Student: The target is a GIY-YIG domain-containing protein: MNYVYILKCEDETLYTGWTNDLEKRFKAHKEGKGAKYTRGRGPLELVYFEEYEEKSLALKREYEIKKMKRADKLKLIEKKK

The starting binder is a nanobody: QLQLVESGGGLVQAGGSMRLSCAASGTITNYDVGWHRQAPGKQRELVARIMLDAPRYDDSVKGRFTISRDNTKNTVYLQMNSLKVEDTAVYYCAAYRRIYGSGGPKETQYWGQGTQVTVSS

Folding the sequences together gives this model.
Amino acid sequence: MNYVYILKCEDETLYTGWTNDLEKRFKAHKEGKGAKYTRGRGPLELVYFEEYEEKSLALKREYEIKKMKRADKLKLIEKKK
Amino acid sequence: QLQLVESGGGLVQAGGSMRLSCAASGTITNYDVGWHRQAPGKQRELVARIMLDAPRYDDSVKGRFTISRDNTKNTVYLQMNSLKVEDTAVYYCAAYRRIYGSGGPKETQYWGQGTQVTVSS
Repeated sequence: MNYVYILKCEDETLYTGWTNDLEKRFKAHKEGKGAKYTRGRGPLELVYFEEYEEKSLALKREYEIKKMKRADKLKLIEKKK
Repeated sequence: QLQLVESGGGLVQAGGSMRLSCAASGTITNYDVGWHRQAPGKQRELVARIMLDAPRYDDSVKGRFTISRDNTKNTVYLQMNSLKVEDTAVYYCAAYRRIYGSGGPKETQYWGQGTQVTVSS
């Protein structure tokens, strides 16, 4: 299973990522082993994710979300599921 | 099929505390799990939800209610503090999952049967 997710950092910045194991990936971020961008920006909060059957669909969506303006990302988080 | 069973409801005086449990028959790790409530004559409303360990709350319960989950027990909890008479309702657990595939989204939702919470003045 493939996941596209958004983390909120302590400074309120939003990080978008992809993984095939969301629980493991989120633990890695919290332990400072995730992405260079999120290191030292803790505490981190998982605020959004989408679940995809295929990696190609997830990677396409990750790219789309990364290009969104902050306001549009916030709408995803609030509208959410 | 995932089955959800709520427990822990009952009678409590205003200002008191109560903890609800939602036990799932299987793994809930990838589900968005929430508590909804329905007071007499009102529509069912979302109270709190948790996705992994990221909780969210309705404004009416912020600071008073805490949702949490224990994936090793497949259980979600709602700790309710500073209870008010208007918190009186049947509380339902729900689990929701949406998976996108080449044929579009597939949505799955399960409901428990509810547990009564009554707050007396």

Where do they meet?

Tutor: The site centers on target strand residues E45 to Y52, with neighboring loops and helices. Numbering runs sequentially along each chain, without an antibody scheme. In the binder's CDR3, Y100 forms backbone hydrogen bonds with target E51 and E53, I99 packs alongside, and R97 makes a salt bridge with target E51. In CDR2, M51 and L52 cover target L22, L46, Y48 and F49. Every structure and change in binding here is computed, not measured.

Student: What does S102K in CDR3 do?

Tutor: Predicted affinity is essentially unchanged. Serine grazes target E53, E54 and L57, while lysine forms a salt bridge with E54. The cost of shedding water may offset that attraction. The start remains the running best.

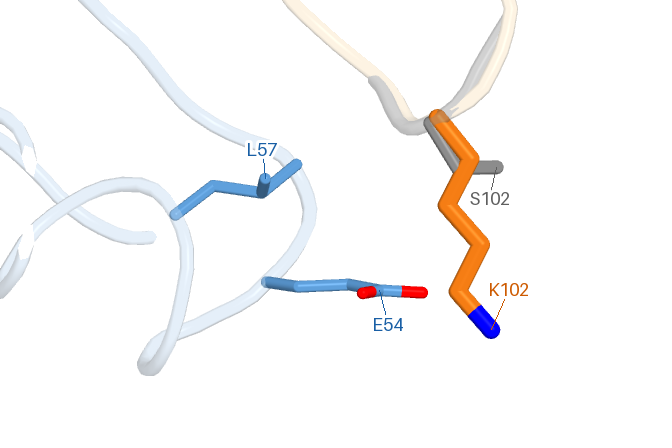
S102K near target E54 and L57, with the old side chain gray, the new one orange and target residues blue. Throughout, dashed lines are the polar contacts of just the one model drawn; some don't hold up in repeat predictions, and the text doesn't count them.

Student: And A54L+G101S, in CDR2 and CDR3?

Tutor: The pair ranks about the same and is dropped. Leucine settles against target L46 and serine against target E53, where the smaller residues hardly reach, but closer contact brings no evident benefit.

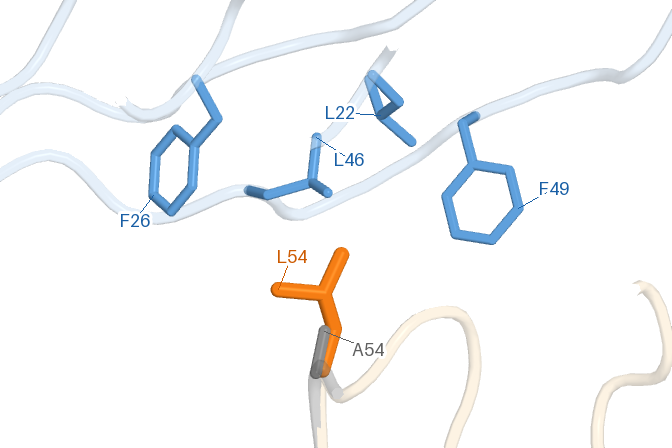
A54L near target L22, F26, L46 and F49, with the old binder overlaid on the new pose.

Student: What if D53G removes a CDR2 side chain?

Tutor: Modelled binding holds level, so aspartate stays. It only brushes target F26 and K30 in this pose, so there is probably little to lose. Glycine makes no lasting contact, and binder K106 loses its salt bridge to target E53.

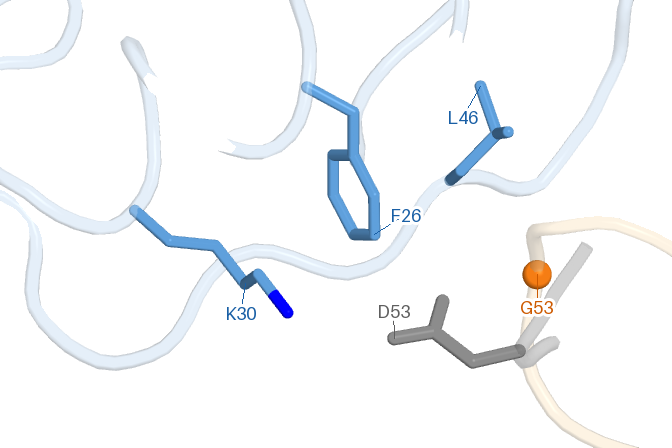
D53G beside target F26, K30 and L46.

Student: How about D53L+R97S?

Tutor: That ranks worse and is set aside. Leucine reaches target E45, but serine cannot keep arginine's salt bridge to target E51, and binder M51 leaves target F49. The missing charge pair is a plausible cause, though this step does not separate the mutations.

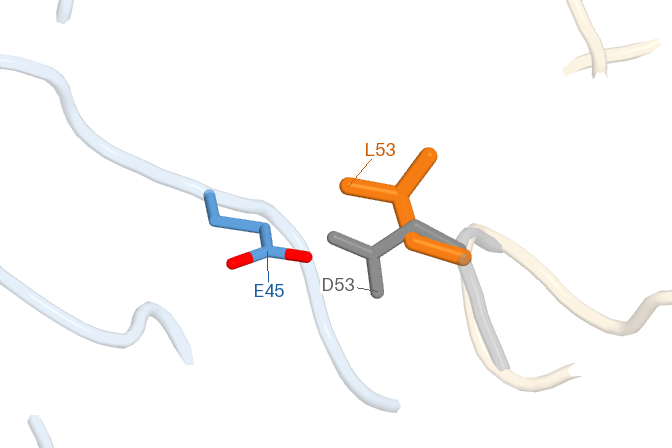
D53L beside target E45, with the old binder overlaid on the new pose.

Student: What about D32N+Y96I, in CDR1 and CDR3?

Tutor: The ranking hardly moves, and neither is kept. Both original residues skim target K81, and neither replacement holds a contact, suggesting that these positions contribute little here.

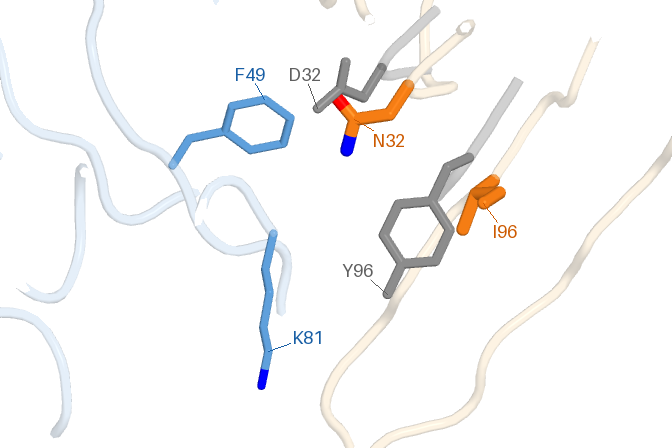
D32N+Y96I near target F49 and K81.

Student: What happens with I99N in CDR3?

Tutor: It is predicted to bind far more weakly, so isoleucine stays. I99 lies against target M1, E51 and E53, and even glutamates offer nonpolar carbons for packing. Polar asparagine probably serves that surface poorly, but the variant's placement is too uncertain to describe its contacts.

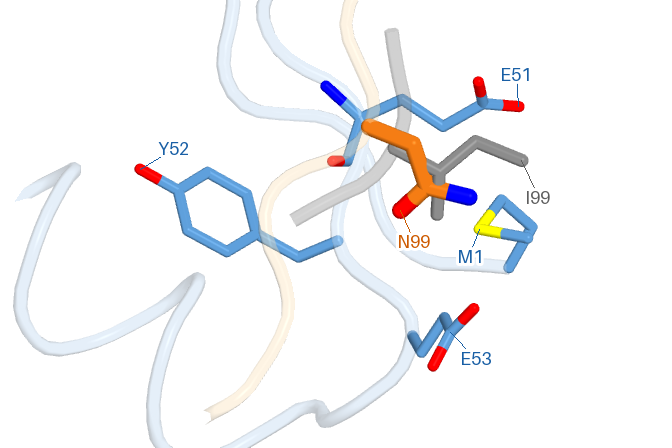
I99N among target M1, E51, Y52 and E53.

Student: And D32G+D53Y?

Tutor: It ranks level with the start, which remains the running best. Glycine gives up a faint contact, tyrosine meets target L46, and binder R56 reaches target K81. Binder M51, L52 and K106 each lose a contact, so gains and losses may cancel.

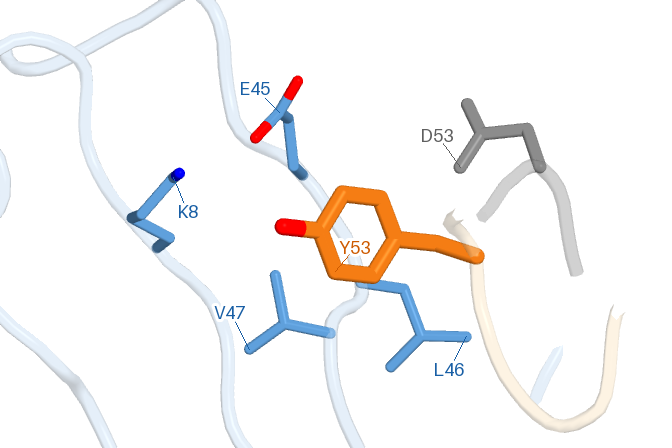
D53Y near target E45, L46 and V47, with the old binder overlaid on the new pose.

Student: How does M51Y in CDR2 fare?

Tutor: It is predicted to bind more tightly and becomes the running best. Methionine rests on target Y48 and F49, whereas tyrosine spans L22, L46 and F49. Its ring plausibly suits this hydrophobic patch in this setting. Binder L52 also trades target L46 for E23, while binder N30 and K106 lose polar contacts.

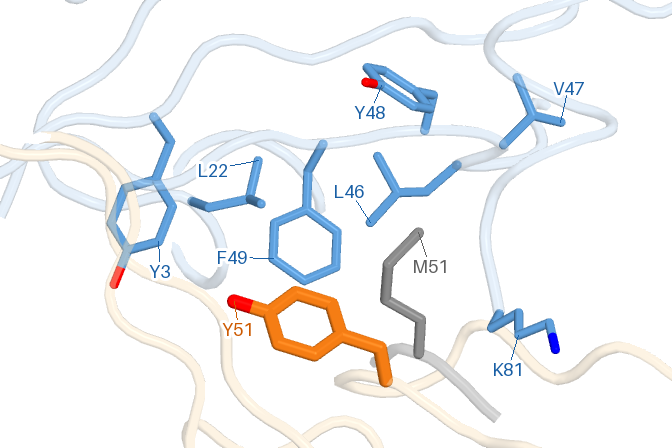
M51Y among target L22, L46, Y48 and F49.

Student: What does D32V+G101S do on top of that?

Tutor: Predicted affinity increases, and both mutations carry forward. Valine packs against target F49, which aspartate only grazes, and serine adds contact with target E53. Binder R56 also hydrogen-bonds to the backbone of target V47. A nonpolar neighbor should suit phenylalanine, but neither mutation can take sole credit.

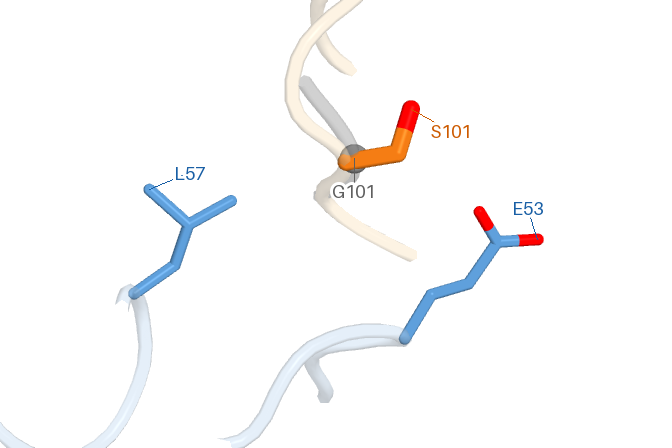
G101S beside target E53 and L57.

Student: And A54V+Y100L?

Tutor: The modelled interaction is about as strong, and the running best stands. Binder position 54 exchanges target L46 for F26. Leucine preserves tyrosine's packing against target E50 and Y52 and its backbone bonds to E51 and E53. Those bonds need no aromatic ring, which may explain the tolerance.

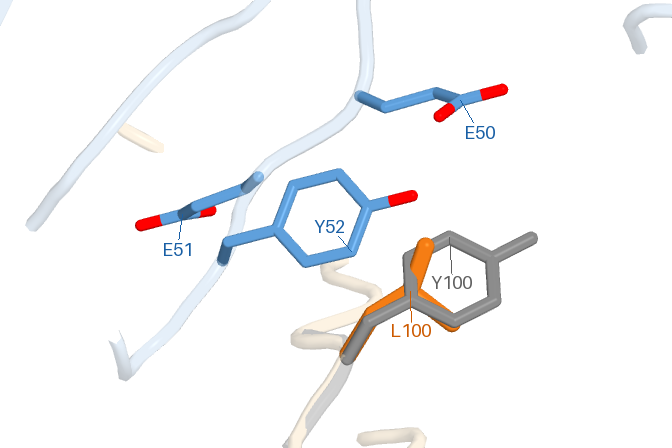
Y100L alongside target E50, E51 and Y52.

Student: What if Y51M puts methionine back?

Tutor: It ranks about the same, so tyrosine stays. The binder shifts: position 51 leaves target L22 and L46 for Y48 and K80 while keeping F49, and binder T27 and T29 hydrogen-bond to target E23. These may compensate, suggesting that tyrosine's earlier advantage depends on its surroundings.

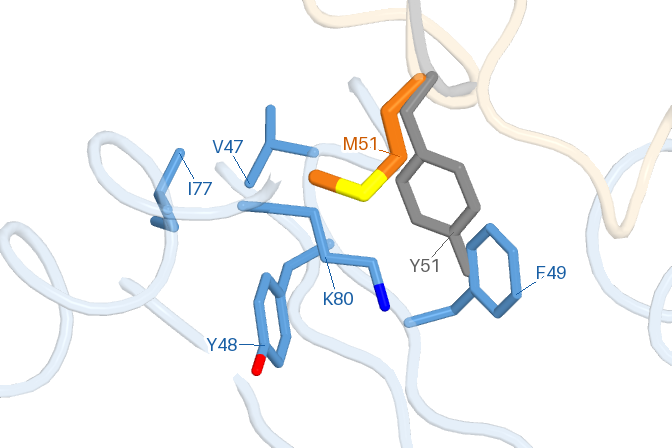
Y51M near target Y48, F49 and K80, with the old binder overlaid on the new pose.

Student: What comes of Y51R+S102L?

Tutor: The pair is predicted to boost binding and becomes the running best. The binder repositions, with arginine lying against target Y48 and F49 and hydrogen-bonding to the backbones of I77, K79 and K81. Its long stem can pack while its tip donates bonds to carbonyl oxygens. Leucine turns serine's glancing contact with target E54 and L57 into packing, and its backbone bonds to E54. Either mutation, or both, could be responsible.

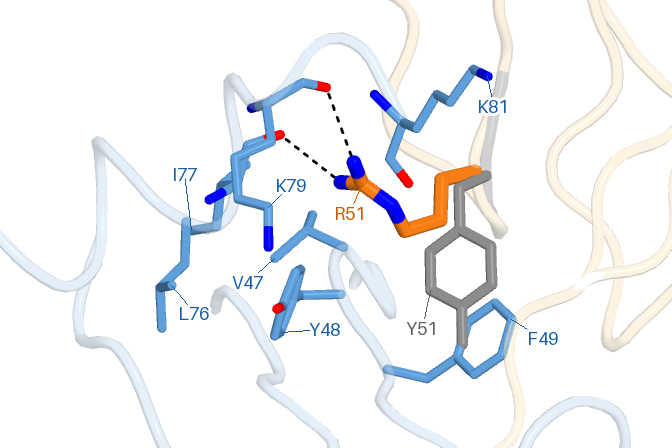
Y51R among target Y48, F49, I77, K79 and K81, with the old binder overlaid on the new pose.

Student: How does D53K+A54S in CDR2 compare?

Tutor: Predicted affinity decreases sharply, and the pair is dropped. In the running best's pose, binder D53 packs against target F26 and E45, forms a salt bridge with K30 and bonds to the L46 backbone. Lysine merely brushes target E45, and serine loosens alanine's contact with target V47. Reversing the charge near target K30 probably hurts, although A54S may share the blame.

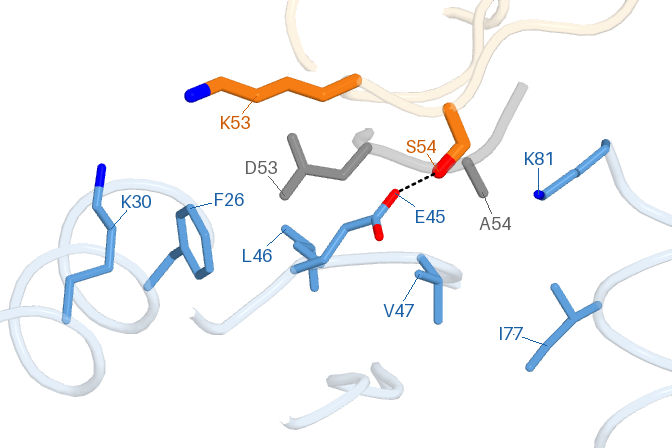
D53K+A54S near target F26, K30, E45, L46 and V47.

Student: And R97H+I99Y in CDR3?

Tutor: The modelled interaction gets much weaker, so neither stays. Histidine replaces the salt bridge to target E51 with a hydrogen bond and packing. Tyrosine touches the same residues as isoleucine, while binder R49 loses bonds to the backbones of target K79 and K80. Lost charge or added bulk could be the cause.

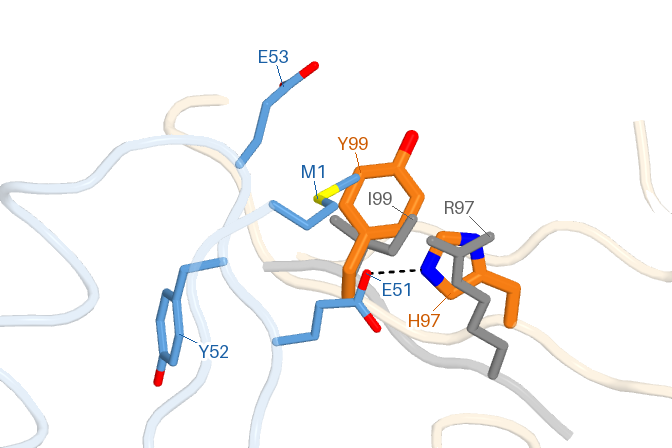
R97H+I99Y beside target M1, E51, Y52 and E53.

Student: What about R51H alone?

Tutor: It is predicted to diminish binding greatly, and arginine is retained. Histidine touches target F49 and K80 but lacks arginine's bonds to the backbones of I77, K79 and K81, probably because it is too short. This step isolates arginine's importance in the current design.

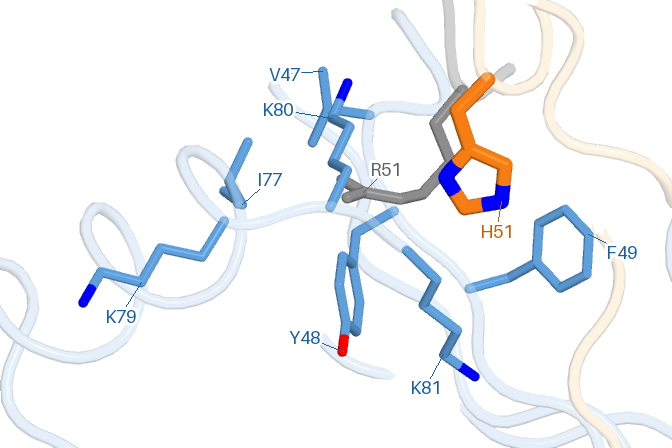
R51H near target F49, I77, K79, K80 and K81.

Student: What does N30L+V32N in CDR1 do?

Tutor: It ranks far worse and is dropped. Leucine keeps the contact with target F49 and adds Y3, L22 and E23, while position 32 loses its light touch on target K80 and K81. Binder R49 loses bonds to the target backbone, and binder R98 approaches the similarly charged target K81. These indirect effects may outweigh the extra packing, but the contacts do not clearly explain so large a fall.

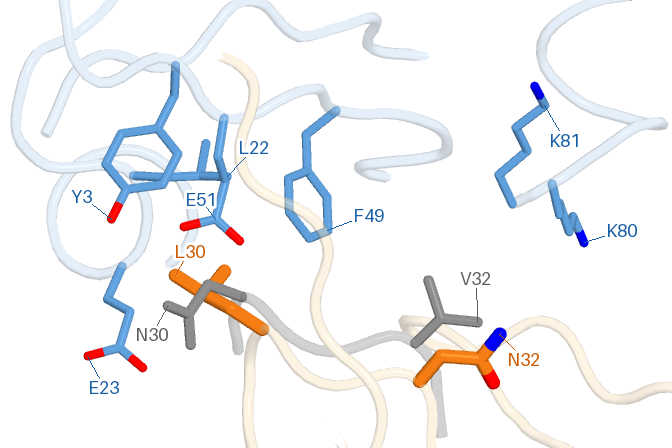
N30L+V32N near target Y3, L22, E23, F49, K80 and K81.

Student: Which design ranks best overall?

Tutor: The one carrying D32V+M51R+G101S+S102L, which is predicted to bind far more tightly than the start: QLQLVESGGGLVQAGGSMRLSCAASGTITNYVVGWHRQAPGKQRELVARIRLDAPRYDDSVKGRFTISRDNTKNTVYLQMNSLKVEDTAVYYCAAYRRIYSLGGPKETQYWGQGTQVTVSS

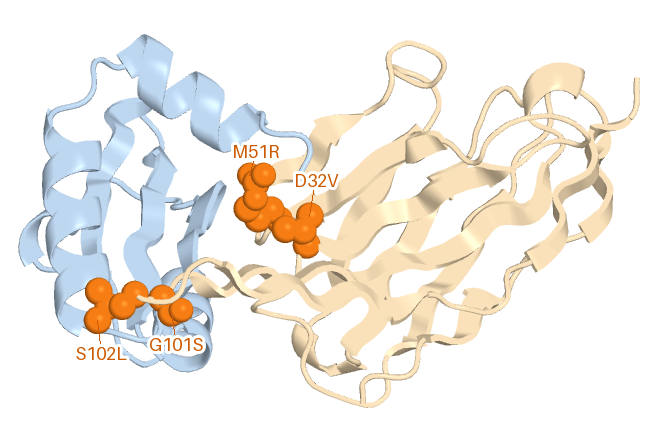
The final complex, with the target pale blue, the binder pale orange and the side chains changed by D32V+M51R+G101S+S102L as orange spheres.

Student: So what does this target want from a binder?

Tutor: The predictions favor a CDR3 that pairs its backbone with target E51 and E53 through position 100, where tyrosine or leucine serves. Around it, they favor positive R97, hydrophobic I99, and S101 and L102 for packing. In CDR2, they favor long, hydrogen-bonding R51 reaching the target's C-terminal backbone, with R49 nearby, nonpolar L52 on the hydrophobic patch and, in the final pose, acidic D53 facing target K30. Support for binder V32, D53, R97, S101 and L102 comes from paired mutations, and that for R49 and L52 from contacts alone.

On the binder, the predictions argue against asparagine at 99, histidine at 51, and the combinations that remove the charge at 97, reverse it at 53, or put leucine at 30 with asparagine at 32. An extra contact alone does not reliably improve predicted binding.